Q: The target is diphthine methyl ester synthase: MTLTLVGLGLGAIKDITLRGLEAVKAADLVYLEIYTSALIDSTKEQLESFFGKPVIEADRISVEDQAEKIIQHAQDRHVVLLVAGDPLSATTHSDLCIRAENAGVQVEVIHNASIINAVGRTGLQLYRFGEIVSIPMFEKNWTPDSFYDKIAHNRRANLHTLCLLDIKVKERSVENLMANRMIFEPPRYMTVNMAIEQILLVDEIRREIGATTLAFGVARLGSKTAQIVAGTNFTDSTQAS

The starting minibinder is: RRRVRHVPGPAARRVAREADRLGVPAIVFANTEPVDMDDDPDYTEEENLPRFLRFFRDWAAANR

Structure prediction before any mutation:
């Protein structure tokens, strides 16, 4: 049968396209990618109320077990996967499409607004953006810095960098993980200040970006509470608090 | 808590246009929660915009 990836856009549930809504209504199973409720103005419960259907939260699509389960159900049913923004902004969703097609599942993609385009609300020219970068939250023994090299590369070419900030959802405490209890910590969101601190930590050694760089922060670009700010002088921000 | 000195939306768009005109690269941070920059009354558009304009003037002078 079919797997349909449906983009929800950047705002609330009514930003879904008419085609997306039709696909949800026709679906036998509706999955919600785990990060989607953290990225849009609608909760899982609000989505369920709007659709009149249960919505099943899926872990990150890169998790092998969840992706295989979704594809298996789609072999004999109409399955929808709801995704914040546009479904193909993430490489893992492109991989899911390929895997589903290889399993004989018909794949449909219903596009919607993406942060990749919506960042143009800053006024920066979209074609002056280089490689998009994801910044991971540093942990005590895990401080990957490949994001820094990508930012530095774009800057050497006089290109802007869109940095997607990390979100941690469905984390379990060590106690609950070891006990295999399905009790989850509150979501953690990387802030602009955290991202700046992580950049500066790497920059203290690498010295390729510098503290006097132009930055923009954007949030909730699809909603009435959208926020766009521009800033400079990272060092000044570290001294303000 | 660390902060970035900033300007709000309308002024931010003027900063963006000037940055593109001068070839100044920007880093854009995107998330789903409010930007962790405070709207401090002492960081009004009138106060912050001249700082950005001076930054661009100084940058242009340093890079021709």
């Amino acid at each position: 049968m079919t797997l349909t990836l449906v983009g929800l856009g950047l705002g609330a549930i009514k930003d879904i396209t008419l085609r997306g809504l039709e696909a949800v209504k026709a679906a036998d199973l509706v999955y919600l990618e785990i990060y989607t409720s953290a990225l849009i103005d609608s909760t899982k419960e609000q989505l369920e109320s709007f659709f009149g259907k249960p919505v099943i939260e899926a872990d990150r699509i890169s998790v092998e077990d969840q992706a295989e389960k979704i594809i298996q159900h789609a072999q004999d049913r109409h399955v929808v996967l709801l995704v914040a923004g546009d479904p193909l902004s993430a490489t893992t969703h492109s991989d899911l499409c390929i895997r589903a097609e290889n399993a004989g599942v018909q794949v449909e993609v219903i596009h919607n607004a993406s942060i990749i385009n919506a960042v143009g609300r800053t006024g920066l020219q979209l074609y002056r953006f280089g490689e998009i970068v994801s910044i991971p939250m540093f942990e005590k023994n895990w401080t990957p810095d490949s994001f820094y090299d990508k930012i530095a590369h774009n800057r050497r070419a006089n290109l802007h960098t869109l940095c997607l900030l990390d979100i941690k959802v469905k984390e379990r405490s060590v106690e609950n993980l070891m006990a295999n209890r399905m009790i989850f910590e509150p979501p953690r969101y990387m802030t602009v200040n955290m991202a700046i601190e992580q950049i500066l930590l790497v920059d203290e050694i690498r010295r390729e970006i510098g503290a006097t760089t132009l930055a923009f922060g954007v949030a909730r670009l699809g909603s009435k509470t959208a926020q766009i700010v521009a800033g400079t002088n990272f060092t000044d921000s570290t001294q303000a608090s | 808590r660390r902060r970035v000195r900033h300007v709000p939306g309308p002024a931010a768009r003027r900063v963006a246009r000037e940055a593109d005109r001068l070839g100044v690269p920007a880093i854009v941070f995107a998330n789903t929660e409010p930007v962790d920059m405070d709207d401090d009354p002492d960081y009004t558009e009138e106060e912050n915009l001249p700082r950005f304009l001076r930054f661009f003037r100084d940058w242009a002078a340093a890079n021709r």

A: All structures and outcomes here are computed predictions, not measurements.

Q: Do A to V at position 26 and F to Y at position 55 undermine what the starting binder does well?

A: No, predicted binding keeps pace. On the binder's second strand, valine keeps alanine's contacts with target L124, H160, L214 and F216 and adds A215. In the second helix, tyrosine trades packing against target T232 for a hydrogen bond to the T212 backbone. Only improvements are carried forward, so the parent sequence stays.

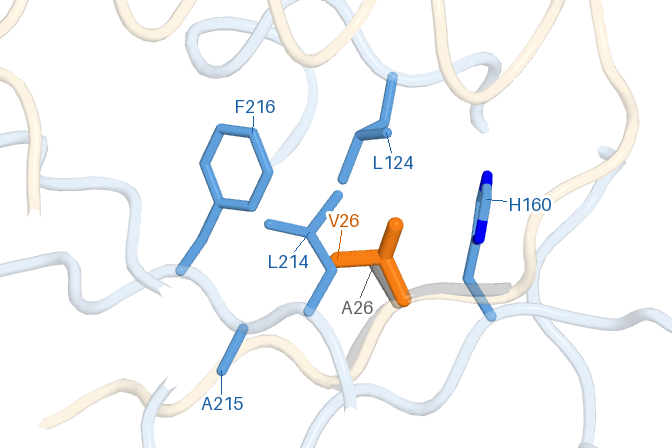
A to V at position 26 beside target L124, H160, L214 and F216, with the old side chain gray, the new one orange and target residues blue. In every panel, a dashed line is a polar contact in that particular model; the text goes by what most predictions agree on, which may be fewer bonds.

Q: Does F to A at position 29 strengthen or weaken the complex?

A: Neither, in the prediction. This strand residue loses much of its hydrophobic contact, including target I135, I196 and I199. Its backbone hydrogen bonds to target F216 and V218 survive and may suffice to hold the strand.

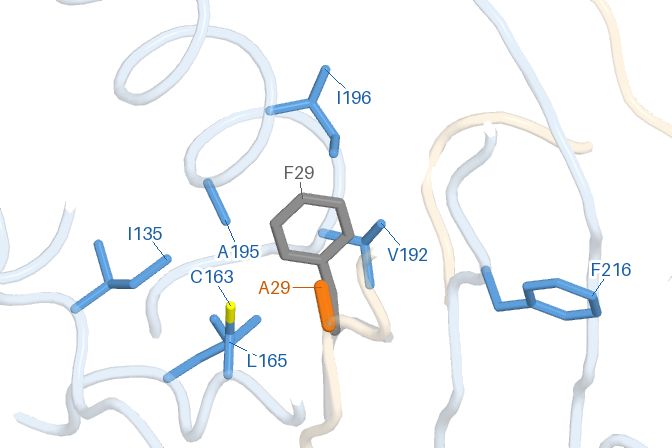
F to A at position 29 among target I135, L165, V192 and I196.

Q: If built, would a design with A to L at position 19 and E to Y at position 33 beat the parent sequence?

A: Probably not; they are predicted to be even. Leucine reaches from the first helix to target L214 and F216. The loop tyrosine stays against target Y189, but a backbone hydrogen bond to target R220 goes, perhaps offsetting the added packing.

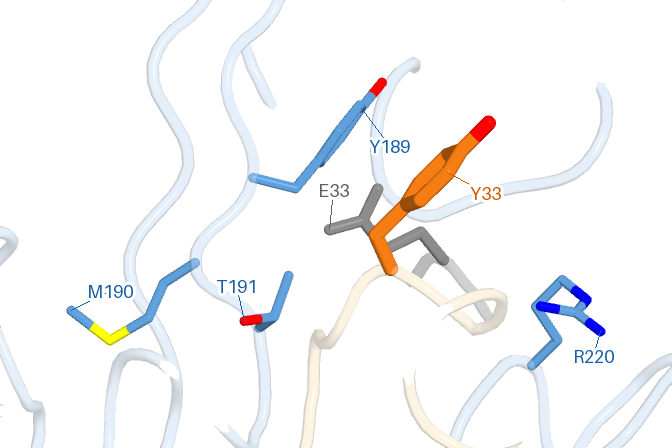
E to Y at position 33 near target Y189 and R220.

Q: What does A to L at position 16 do to affinity?

A: It reduces predicted affinity. Alanine in the first helix nestles against target G123, L124 and F216. Leucine exchanges G123 for T122, and binder R13 ends up near the similarly positive target R121. The extra bulk may displace the helix.

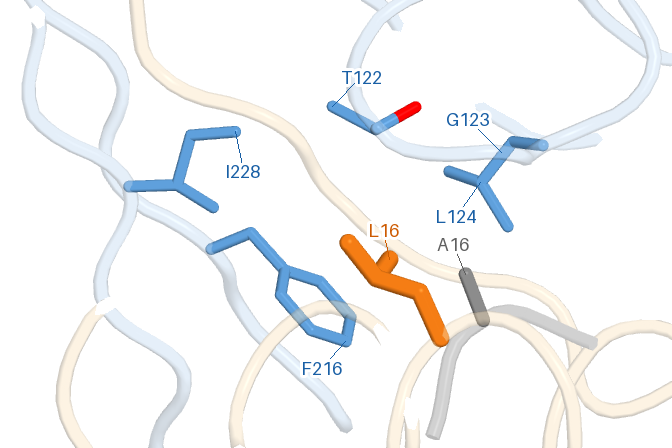
A to L at position 16 beside target T122, G123, L124 and F216.

Q: Should F to V at position 56 be considered a gain-of-binding mutation?

A: Yes, it gains predicted binding and enters the parent sequence. Either side chain touches target L214 from the second helix. Elsewhere, binder D36 gains a hydrogen bond to target T191, while binder R5 loses its backbone pairing with target T232. These contacts do not clearly explain the gain.

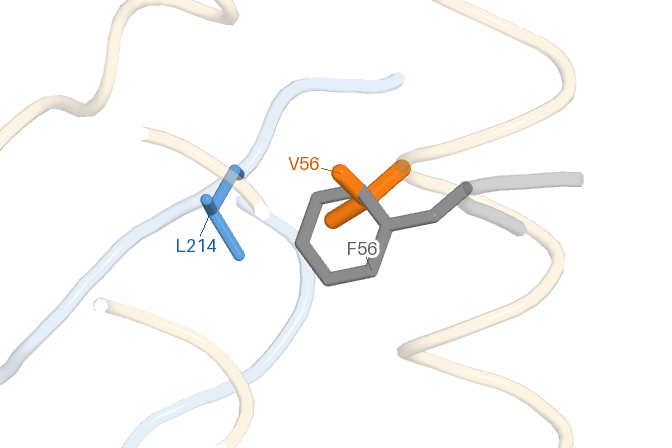
F to V at position 56 beside target L214.

Q: Does A to L at position 26 undermine what this parent sequence does well?

A: No, modelled binding holds level. Leucine retains the packing against target L124, H160, L214 and F216 and the backbone bonds to H160 and T161. As with valine, extra size appears tolerated but unrewarded.

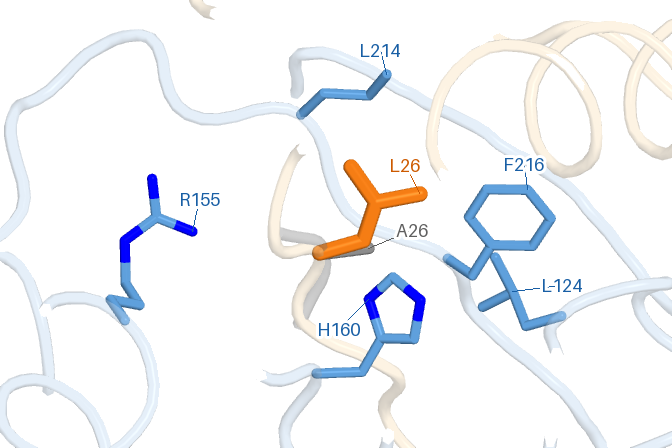
A to L at position 26 among target L124, H160, L214 and F216.

Q: Do H to L at position 6 and V to D at position 15 strengthen or weaken the complex?

A: They weaken it greatly in the prediction. Leucine on the first strand keeps touching target V229 and adds A230. In the first helix, valine's contact with target L214 disappears, and aspartate finds no lasting partner. A charge facing that hydrophobic surface is a plausible cause, though the two mutations are not separated.

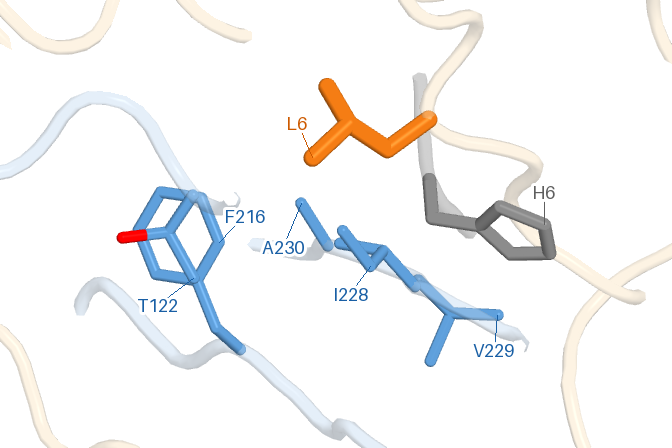
H to L at position 6 near target V229 and A230, with the old binder overlaid on the new pose.

Q: Would a design with D to Y at position 20 and T to L at position 32 outbind the parent sequence?

A: Probably not; the prediction is a tie. Tyrosine in the first helix gives up aspartate's salt bridge to target R128 and hydrogen bonds to Q125 and H160, merely resting against Q125. The loop leucine reaches target L39, where threonine has no stable contact, and may compensate.

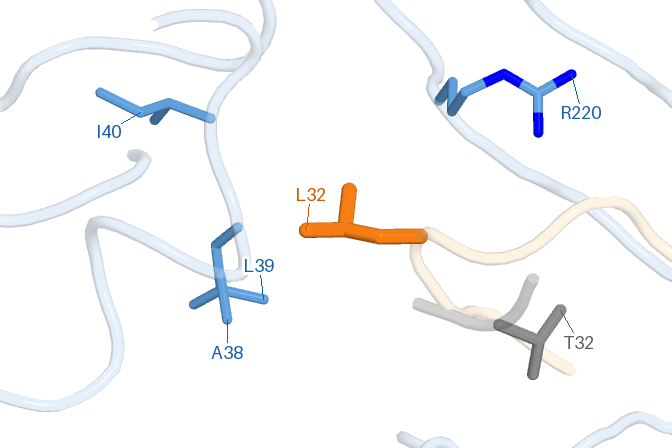
T to L at position 32 near target A38 and L39, with the old binder overlaid on the new pose.

Q: What do R to M at position 2 and A to G at position 16 do to affinity?

A: They leave computed affinity alone. In the opening loop, methionine lies against target L200 and T235 in place of arginine's contact with E197. Glycine only grazes alanine's target partners G123, L124 and F216, but binder R13 and R17 pick up contacts nearby.

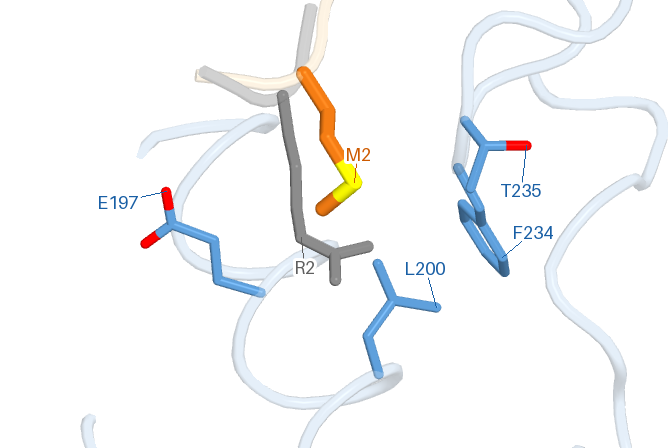
R to M at position 2 near target E197, L200 and T235.

Q: Is A to L at position 16 with D to T at position 36 a gain-of-binding design?

A: No, it loses predicted binding. Leucine again shifts from target G123 to T122, and the loop threonine lacks aspartate's hydrogen bond to target T191. Leucine's earlier result suggests crowding, while threonine's share is unclear.

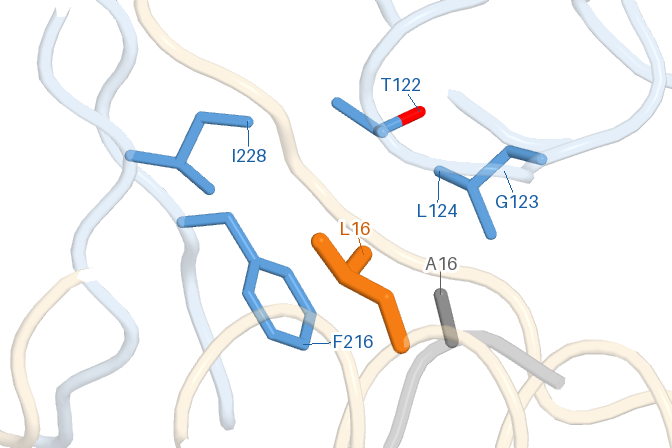
A to L at position 16 near target T122, G123, L124 and F216.

Q: Does H to R at position 6 undermine the parent sequence?

A: No, it is predicted to keep pace. Arginine lies against target V229 as histidine does, and its charge finds no partner.

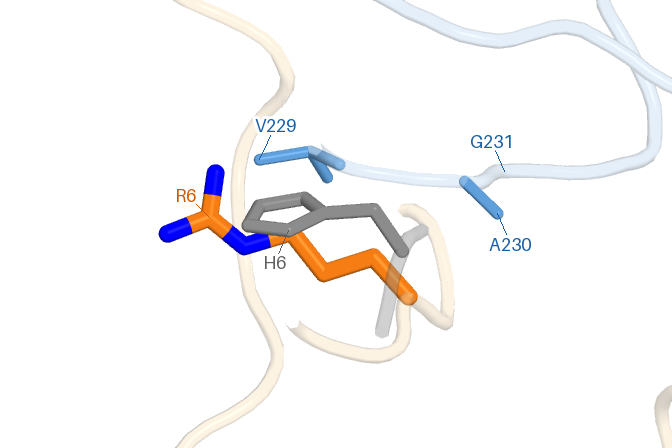
H to R at position 6 beside target V229.

Q: Does P to T at position 8 strengthen or weaken the complex?

A: It strengthens the modelled complex and is kept. Proline only brushes target I228 and V229, whereas threonine settles against V229. Its branched side chain generally suits a strand better than proline's ring, which may help the binder's first strand here.

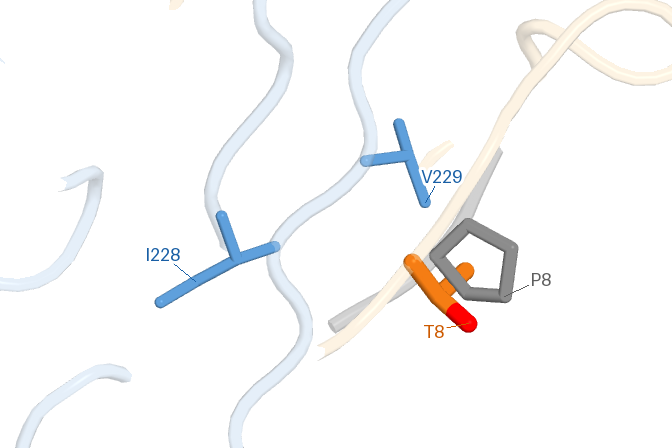
P to T at position 8 beside target I228 and V229.

Q: If built, would a design with N to A at position 31 and F to L at position 52 beat the parent sequence?

A: Most likely, by the prediction, and both mutations carry forward. Alanine on the second strand loses contact with target L165 but keeps its backbone pairing with V218. Leucine in the second helix keeps target G231 and releases T232. Binder T32 and E33 gain contacts with target Y189 and T191 respectively, so smaller side chains may let neighbors settle, though neither mutation can be credited alone.

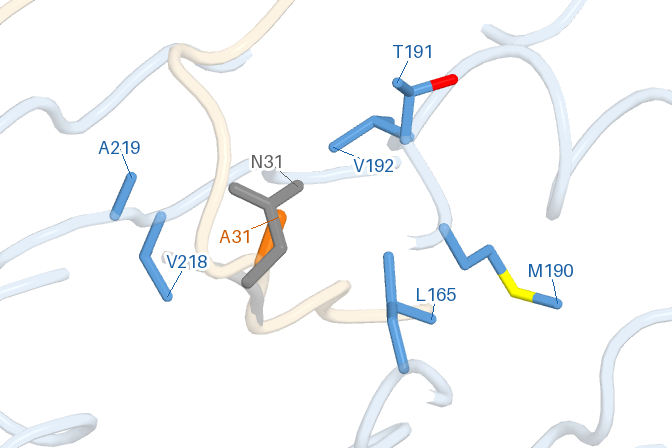
N to A at position 31 near target L165 and V218.

Q: What do R to G at position 1 and T to P at position 32 do to affinity?

A: Expected affinity is unchanged. Glycine largely gives up the terminal arginine's contact with target D236, while the loop proline keeps target Y189 and adds I167. These small changes may cancel or simply matter little.

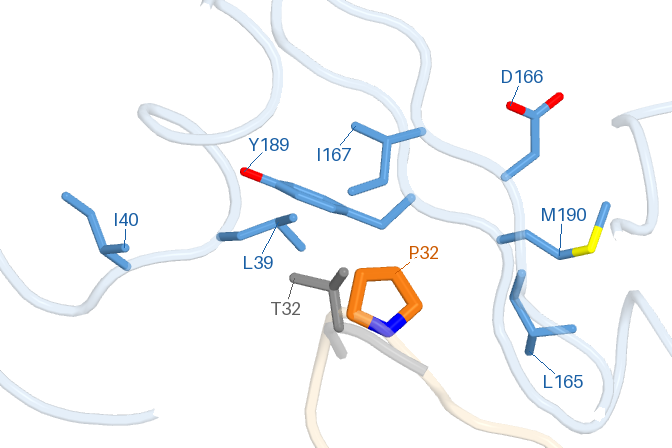
T to P at position 32 near target I167 and Y189.

Q: Should H to R at position 6 with R to F at position 51 count as a gain-of-binding design?

A: Yes, it gains predicted binding, and both are kept. Position 6 still touches target V229. In the second helix, phenylalanine replaces an arginine with no settled contact and lies against target T232 and N233. Binder R2 also gains a salt bridge to target E197. Phenylalanine is the likelier contributor, since the position 6 mutation alone is neutral in an earlier parent sequence.

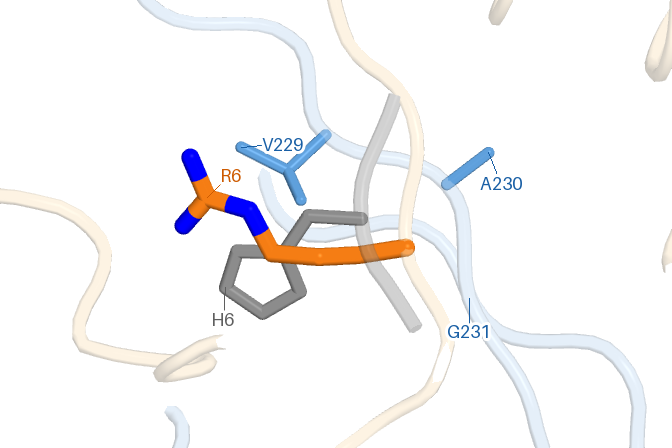
H to R at position 6 near target V229, A230 and G231.

Q: Which design is best overall?

A: This last one, predicted to bind far better than the start. It carries R6, T8, A31, F51, L52 and V56: RRRVRRVTGPAARRVAREADRLGVPAIVFAATEPVDMDDDPDYTEEENLPFLLRFVRDWAAANR

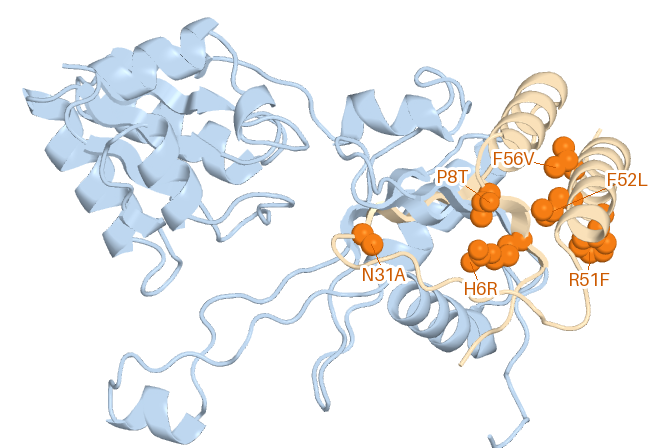
The final complex, with the target pale blue, the binder pale orange and side chains that differ from the start as orange spheres.

Q: What does this target want from a binder?

A: The predictions favor strands held by backbone hydrogen bonds: binder positions 5, 7 and 9 pair with target T232, A230 and I228, and binder positions 26 to 31 run between target stretches 161 to 165 and 214 to 218. Hydrophobic side chains line that second strand, although position 26 accepts alanine, valine or leucine, and position 29 tolerates alanine.

Elsewhere on the binder, they favor threonine at 8, valine at 56, alanine at 31 together with leucine at 52, and probably phenylalanine at 51. Keep position 16 small, avoiding leucine. Less certainly, because the evidence comes from paired mutations, keep position 15 hydrophobic and uncharged, and retain aspartate at 36 for its hydrogen bond to target T191.